# An antibody Fv against a helix-turn-helix domain

The target's only tyrosine sits on a helix, with a histidine one turn away on either side. Just beyond that helix runs a proline-rich loop. The target is a DNA binding HTH domain-containing protein from Alphaproteobacteria, and the sequence used may be a single domain of it.

Target sequence: MLENKRAGADASADHPSSRLHATPSSLEQTVAEHLRRYFAAHEGSAPPPGLHGRILACVERPLIAAALHATAGNQVKAAHLLGLNRNTLRKKMQELGVDAPGARRRA

Starting design: VH: EVQLQQSGPELVKPGASVKISCKASGYTFTNYLMHWVKQSHGKSLEWVGYTYPKSGQTGYNQKFKSKATLTLDNSSRTAYMELRSLTSEDSAVYYCVRHNYSYSGYGIDYWGQGTTLTVSS VL: DIKMTQSPSSMYASLGERVTITCKASQGVFIEVSWFQQKPGKSPKTLIYRAIFLADGVPSRFSGSGSGQDYSLTISSLEYEDMGIYYCLQDGIVPSTFGAGTKLELK

This is the structural model for those sequences.
Amino acid sequence: MLENKRAGADASADHPSSRLHATPSSLEQTVAEHLRRYFAAHEGSAPPPGLHGRILACVERPLIAAALHATAGNQVKAAHLLGLNRNTLRKKMQELGVDAPGARRRA
Amino acid sequence: EVQLQQSGPELVKPGASVKISCKASGYTFTNYLMHWVKQSHGKSLEWVGYTYPKSGQTGYNQKFKSKATLTLDNSSRTAYMELRSLTSEDSAVYYCVRHNYSYSGYGIDYWGQGTTLTVSS
Amino acid sequence: DIKMTQSPSSMYASLGERVTITCKASQGVFIEVSWFQQKPGKSPKTLIYRAIFLADGVPSRFSGSGSGQDYSLTISSLEYEDMGIYYCLQDGIVPSTFGAGTKLELK
């Protein structure tokens, strides 16, 4: 089975060892590489519980932060950019610990 | 108030085994993971493994899989770590730590007081 | 295993100074990065969890930042009681791994 992140599964022969550490070319490849390493590192052990929520939060939190940054903290505009309604965005900001507009890293 | 009370210091000979206890109070024992951490020479920290009281699941750092056995007694809210075939390399302070696996509070949030293990010939 | 390279290994700083300690992961990690303070003869104490959240009872002069491979802990204005050793931890990818520590001493 081909593995696009590892030299052993790739047809490229010019740098097989270096492909194990190569930067992925897409966001999906980046996530897939981290997850593959995550599960491989558990060698016969189950990962800790709550994985689905933790993985999705790791992606969703920076997505929302980036949308707020791109819209200068305007939550209505950020919600439109994300394809969410404003109340949904506000709930996610609270759950994910994303700062309100203009309150970055303040209590 | 969350408390993790560990058993007292141990002075043992090489080749022996020791079992360190960690009694938890002030929270619902089955809602959190219990992790174990080794601190060598008062500085170097290493994760040993975890137990999950709700399911009995354990996970080990491969480095410690042949050295440590992690067990639980839910009725007494106590976690145990047994270390076997002791050598001087096992001399360290060992901590039990509570680990929150919920999304919003993920991480180590409380540390036991530590148990000093000295392996001396 | 993910290596957490902590810098500096030790430092001197004056009261009131802004102090920044860094941790670099050998590959991208989830945001489950924590910072701990350990004073002589004591157990470590959690300062920051999930890279940016202040643990209960920790003074607001402490803050965390970072994502991916690069994380930092900042003390905005150093106090005498802040002397000790600081550790980072990634615990999103098994095995969890600590940085080697930063000893913070008063100048």
């Amino acid at each position: 089975m081909l593995e696009n992140k590892r030299a052993g599964a790739d047809a490229s022969a010019d740098h097989p060892s270096s492909r194990l550490h190569a930067t992925p070319s897409s966001l999906e490849q980046t996530v897939a590489e981290h997850l593959r390493r995550y599960f491989a590192a558990h060698e016969g052990s189950a990962p800790p519980p709550g994985l689905h929520g933790r993985i999705l939060a790791c992606v969703e939190r920076p997505l929302i932060a980036a949308a707020l940054h791109a819209t200068a903290g305007n939550q209505v505009k950020a919600a439109h950019l994300l394809g969410l309604n404003r109340n949904t965005l506000r709930k996610k900001m609270q759950e994910l610990g994303v700062d309100a507009p203009g309150a970055r890293r303040r209590a | 108030e969350v408390q993790l009370q560990q058993s007292g210091p141990e002075l043992v000979k090489p080749g022996a085994s020791v079992k360190i206890s960690c009694k938890a109070s002030g929270y619902t024992f089955t809602n959190y993971l219990m992790h174990w951490v080794k601190q060598s020479h008062g500085k170097s920290l290493e994760w040993v493994g975890y137990t999950y009281p709700k399911s009995g699941q354990t996970g080990y750092n491969q480095k410690f899989k042949s050295k440590a056995t992690l067990t639980l007694d839910n009725s007494s809210r106590t976690a145990y770590m047994e270390l076997r075939s002791l050598t001087s390399e096992d001399s360290a302070v060992y901590y039990c730590v509570r680990h929150n696996y919920s999304y919003s509070g993920y991480g180590i949030d409380y540390w036991g007081q530590g148990t000093t293990l000295t392996v001396s010939s | 295993d993910i290596k957490m390279t902590q810098s500096p290994s030790s430092m001197y700083a004056s009261l009131g100074e802004r102090v920044t300690i860094t941790c670099k992961a050998s590959q991208g990690v989830f945001i489950e990065v924590s910072w701990f303070q350990q004073k002589p003869g004591k157990s470590p104490k959690t300062l920051i969890y999930r890279a940016i959240f202040l643990a209960d009872g920790v003074p607001s002069r402490f803050s965390g930042s970072g994502s991916g491979q690069d994380y930092s802990l900042t003390i905005s204005s150093l106090e005498y009681e802040d002397m000790g050793i600081y550790y980072c931890l990634q615990d999103g990818i098994v095995p969890s791994t600590f940085g080697a520590g930063t000893k913070l001493e008063l100048k």

All structures and binding outcomes here were computed, and none was measured. Numbering is sequential along each chain rather than by an antibody scheme. Binder residues are labelled heavy or light, and all others belong to the target.

## The helix from H34 to H42

The first variant made the edit light V29D in CDR-L1, and the modelled interface improved greatly. The starting design could not be placed on the target with any confidence. The aspartate now lay against H34 and R37, hydrogen bonding to the histidine and forming a salt bridge with the arginine. A carboxylate suits such neighbours in a way valine cannot, and it plausibly helped to fix the binder's position. This became the best design so far.

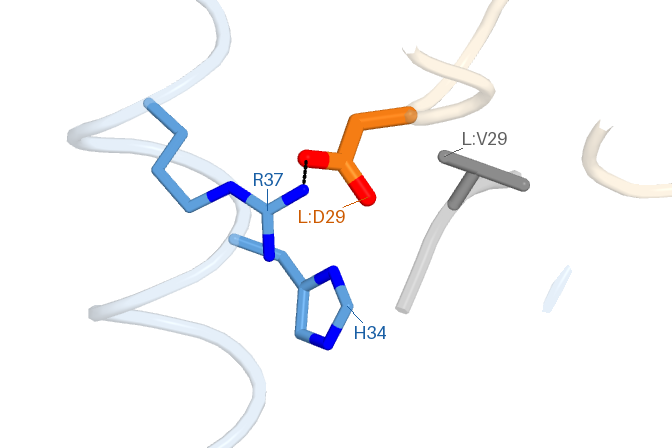
Light V29D is shown with target H34 and R37, with the old side chain in gray, the new one in orange and the target's residues in blue. Here and below, any dashes link polar atoms that lie close in one sampled model; the description keeps to bonds found in a majority of the models.

Light D29E left the modelled interface about the same. Glutamate kept the hydrogen bond and salt bridge, and its extra length reached Y38. Elsewhere, heavy Q62 gained a hydrogen bond to S45, while light D1 came near the similarly charged E43. The acidic group seemed to matter more than its reach, and light D29 stayed.

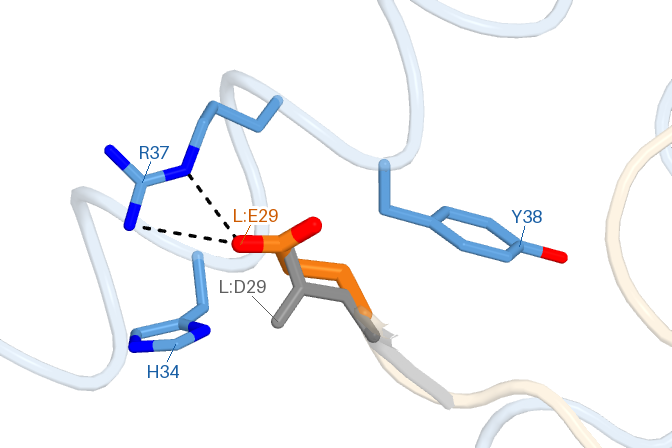
Light D29E is shown with target H34, R37 and Y38.

With light V94Q in CDR-L3, the modelled interface again held level. Glutamine lost valine's contact with S45 but still rested on H42 and P48, and light D1 again approached E43. The hydrogen bond to H42 survived because it came from the backbone, which may explain the tolerance. The edit was not kept.

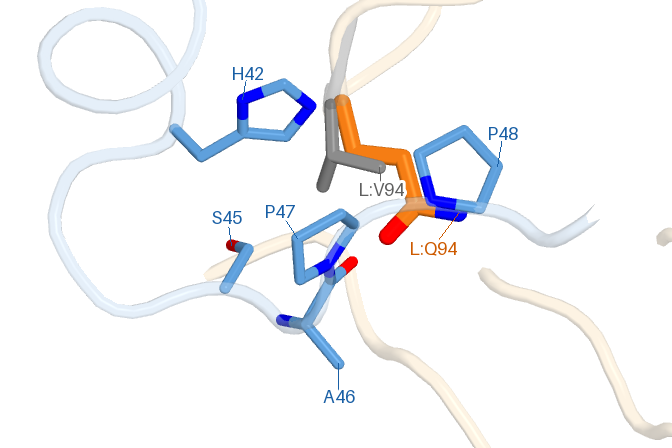
Light V94Q is shown with target H42, S45, A46, P47 and P48.

Pairing heavy S104D in CDR-H3 with light D29E made no real difference to the modelled interface. The glutamate behaved as before, while heavy D104 kept serine's contact with E95 but placed one negative charge beside another. Light G92 gained a backbone hydrogen bond to H42, and heavy Y103 left A57. Any repulsion was apparently mild or offset, and neither edit was carried forward.

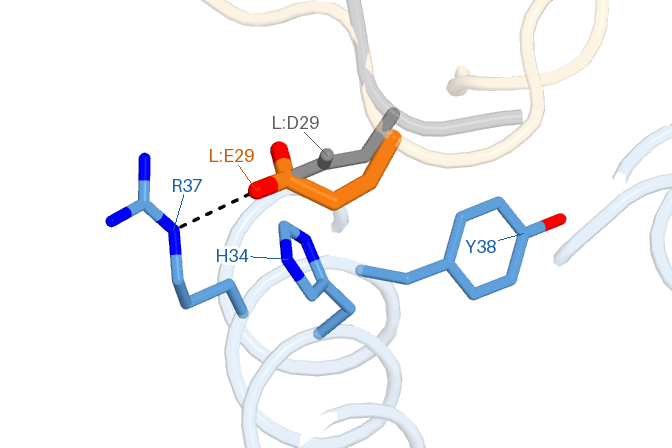
Light D29E, from the paired variant, is shown with target H34, R37 and Y38.

The next variant combined heavy Y106M in CDR-H3 with light I93Y in CDR-L3, and the modelled interface improved. Heavy Y106 had leaned on R54, whereas methionine found no lasting contact. Light I93 had touched Y38 and H42, and tyrosine extended that patch to A41. Light G92 also gained a backbone hydrogen bond to R54. A broader ring against the helix could have helped, as could clearing room around R54, but the edits were not tried separately. Both entered the best design so far.

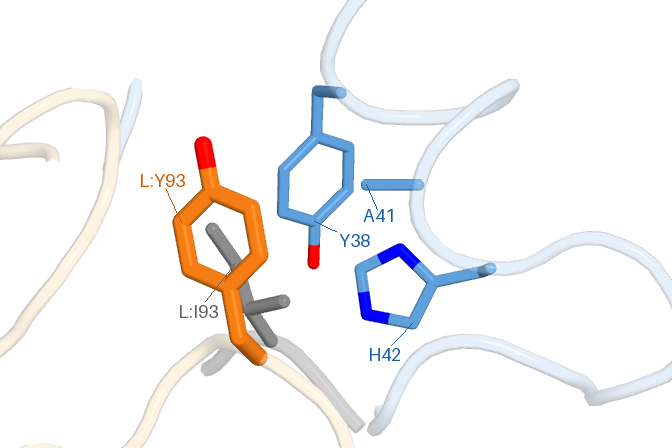
Light I93Y is shown with target Y38, A41 and H42.

## Around G97 and R54

The modelled interface deteriorated with light F53L in CDR-L2. Both side chains touched G97, just past the end of a target helix, although heavy Y50 lost its contact with P49. Glycine leaves backbone exposed, which a flat ring may cover better than a branched side chain. The local contacts alone did not explain the loss, and phenylalanine stayed.

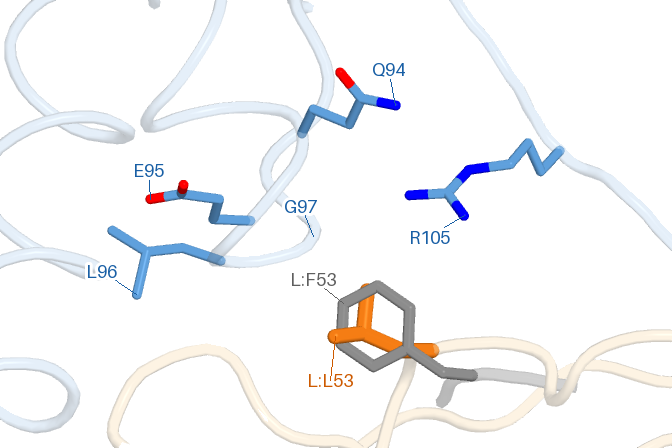
Light F53L is shown with target Q94, E95, L96, G97 and R105.

Next door, light I52V had little effect on the modelled interface. Isoleucine had touched G97, while the shorter valine met R105 instead. Heavy Y50 again lost P49, so that loss by itself was unlikely to explain the previous result. Light I52 was retained.

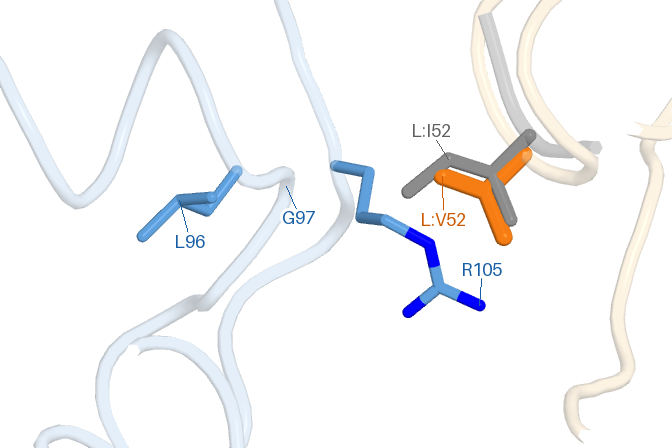
Light I52V is shown with target L96, G97 and R105.

Light E32S in CDR-L1 also left the modelled interface essentially unchanged. Glutamate had lain against R54 without a salt bridge, and serine made no persistent contact. The backbone hydrogen bond from light G92 to R54 disappeared too. Neither interaction seemed essential, and the edit was set aside.

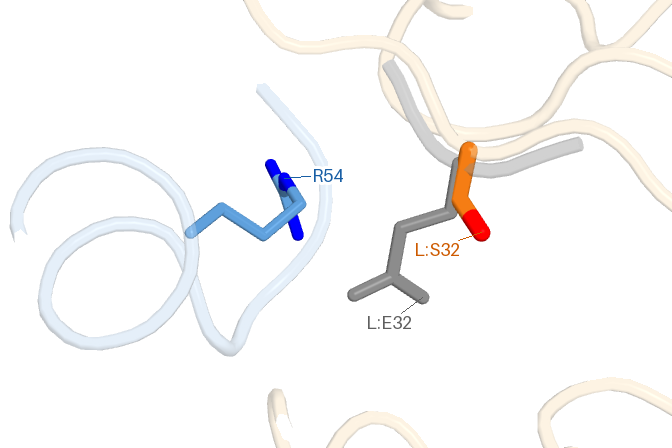
Light E32S is shown with target R54.

## The proline-rich loop and the adjoining helix

Heavy Y101F in CDR-H3 improved the modelled interface. Tyrosine had rested on P49, whereas phenylalanine covered both P49 and G50, and heavy Y50 gained contact with P48. Aromatic rings stack well on proline. The hydroxyl had made no hydrogen bond to the target, so removing it probably let the ring settle closer without burying a polar group. This variant became the best design so far.

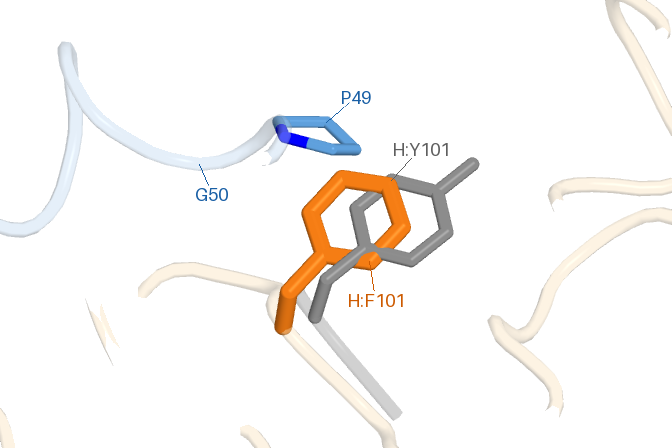
Heavy Y101F is shown with target P49 and G50.

Under light Y93D, the modelled interface deteriorated sharply. Tyrosine had covered Y38, A41 and H42, but aspartate only grazed Y38 and H42. Since isoleucine had also packed here, the position appeared to need a sizeable, largely nonpolar side chain. A short acid offers little packing surface and is costly to shield from water. Light Y93 remained.

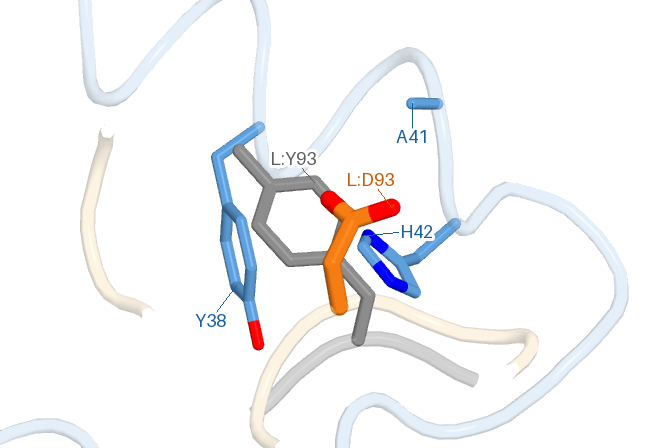
Light Y93D is shown with target Y38, A41 and H42.

Heavy Y50I in CDR-H2 together with light V94R also brought a large deterioration in the modelled interface. Isoleucine lost the tyrosine's hold on P48 and P49, while arginine preserved valine's packing on H42 and P48 and its backbone hydrogen bond. Heavy Y103 lost contact with A57 and L96, along with its hydrogen bond to E60. New contacts of light F30 with C58 and light F53 with E95 did not compensate. Removing the ring from the prolines was a plausible cause, but arginine's bulk and charge could not be ruled out. Both edits were dropped.

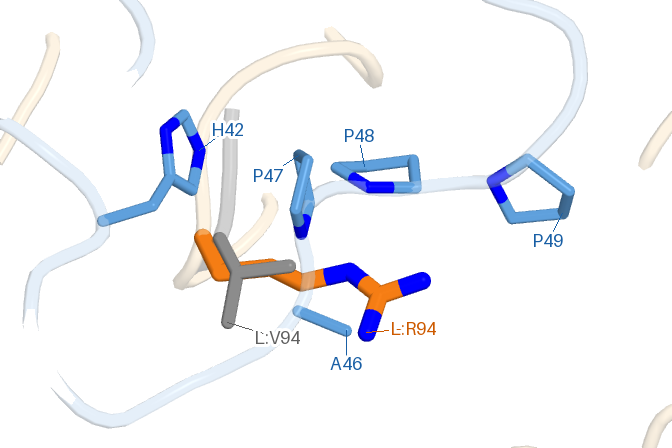
Light V94R is shown with target H42, A46, P47, P48 and P49.

## The E95 to G97 edge and the patch between helices

The modelled interface was steady under heavy S104V. Valine touched E95 just as serine had. Together with the earlier aspartate variant, this suggested a permissive position, and serine was kept.

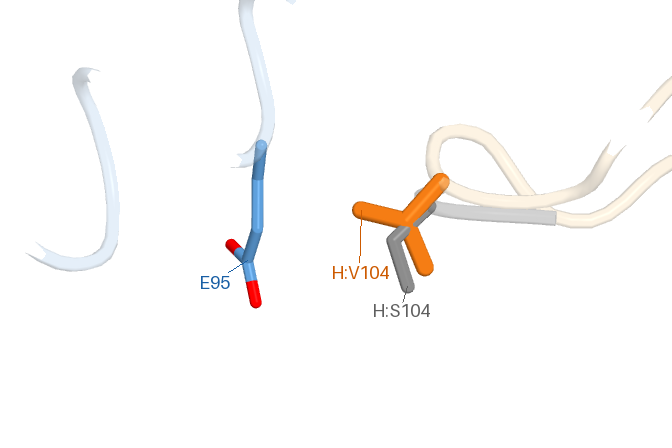
Heavy S104V is shown with target E95.

Light F53G caused the modelled interface to deteriorate. In the best design so far, the phenylalanine lay across both L96 and G97. Glycine, with no side chain, held neither, and heavy Y103 lost contact with E95. The ring seemed to provide useful cover at this helix end, and it was retained.

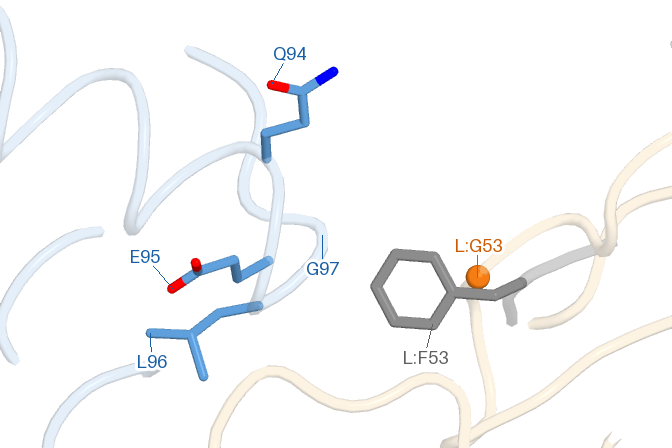
Light F53G is shown with target Q94, E95, L96 and G97.

With light F30K in CDR-L1, the modelled interface deteriorated severely. Phenylalanine had nestled among H34, L35, Y38, L51 and I55, with a backbone hydrogen bond to R54. Lysine hydrogen bonded to H34 and touched I55 and C58, but gave up L35, Y38, L51 and the bond to R54. Contacts also vanished between heavy Y50 and P48, heavy S104 and E95, and light D29 and H34. These widespread losses suggested that the ring anchored the binder in a hydrophobic patch poorly suited to a flexible, charged chain. The edit was discarded.

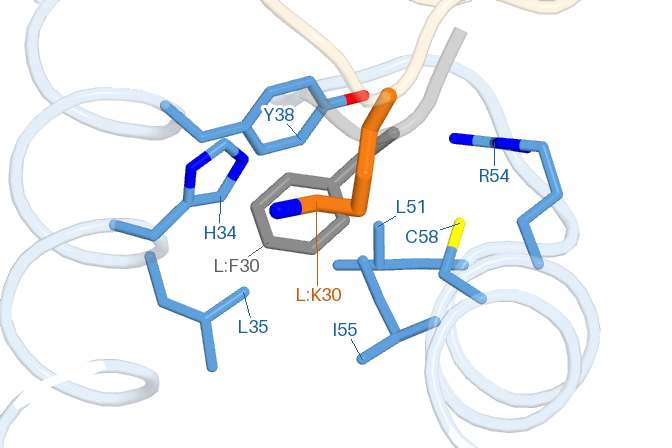
Light F30K is shown with target H34, L35, Y38, L51, R54, I55 and C58.

Light F53L was tried again, now alongside heavy F101, and the modelled interface deteriorated. Leucine only brushed the stretch from Q94 to G97, where phenylalanine had packed against L96 and G97. Heavy Y103 lost L96, and light G92 lost its hydrogen bond to R54. Hydrophobicity alone seemed insufficient here, and light F53 stayed.

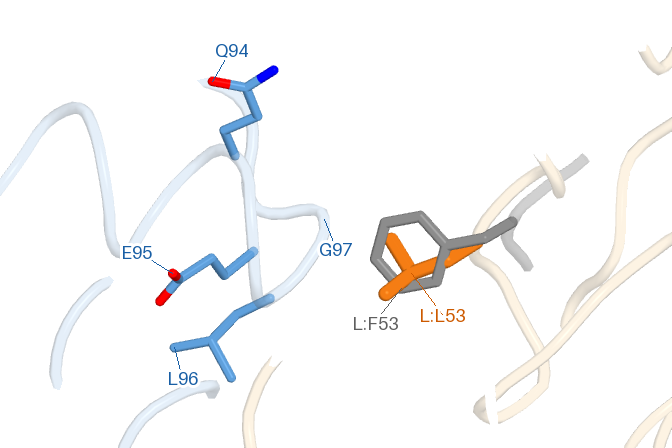
Light F53L is shown with target Q94, E95, L96 and G97.

## The interface as a whole

The best design overall carried light V29D, light I93Y, heavy Y101F and heavy Y106M. Its modelled interface was greatly improved over the start, though it was predicted with only moderate confidence.

Final design: VH: EVQLQQSGPELVKPGASVKISCKASGYTFTNYLMHWVKQSHGKSLEWVGYTYPKSGQTGYNQKFKSKATLTLDNSSRTAYMELRSLTSEDSAVYYCVRHNFSYSGMGIDYWGQGTTLTVSS VL: DIKMTQSPSSMYASLGERVTITCKASQGDFIEVSWFQQKPGKSPKTLIYRAIFLADGVPSRFSGSGSGQDYSLTISSLEYEDMGIYYCLQDGYVPSTFGAGTKLELK

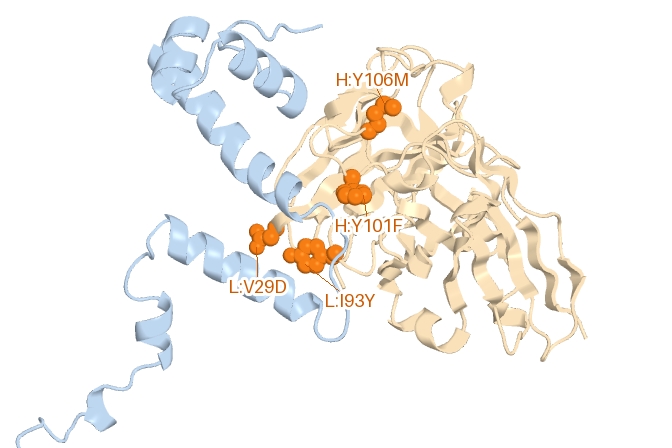
The whole final complex is shown with the target in pale blue, the binder in pale orange and the side chains that differ from the start as orange spheres.

The predictions favored aromatic side chains on the target's nonpolar surfaces: light F30 among L35, Y38, L51 and I55, light Y93 on Y38, A41 and H42, and light F53 over L96 and G97. On the proline-rich loop they preferred phenylalanine to tyrosine at heavy 101. Heavy Y50 lay on P48 and P49, and heavy Y103 bridged G53, A57, E95 and L96 while hydrogen bonding to E60, although neither was edited on its own.

They also favored an acid at light 29, either aspartate or glutamate. In the final model its hydrogen bond to H34 persisted, while the salt bridge to R37 did not. Light 32, 52 and 94 and heavy 104 tolerated some substitution without gain. The changes to avoid, by these predictions, were lysine at light 30, aspartate at light 93, leucine or glycine at light 53, and the combination of heavy Y50I with light V94R.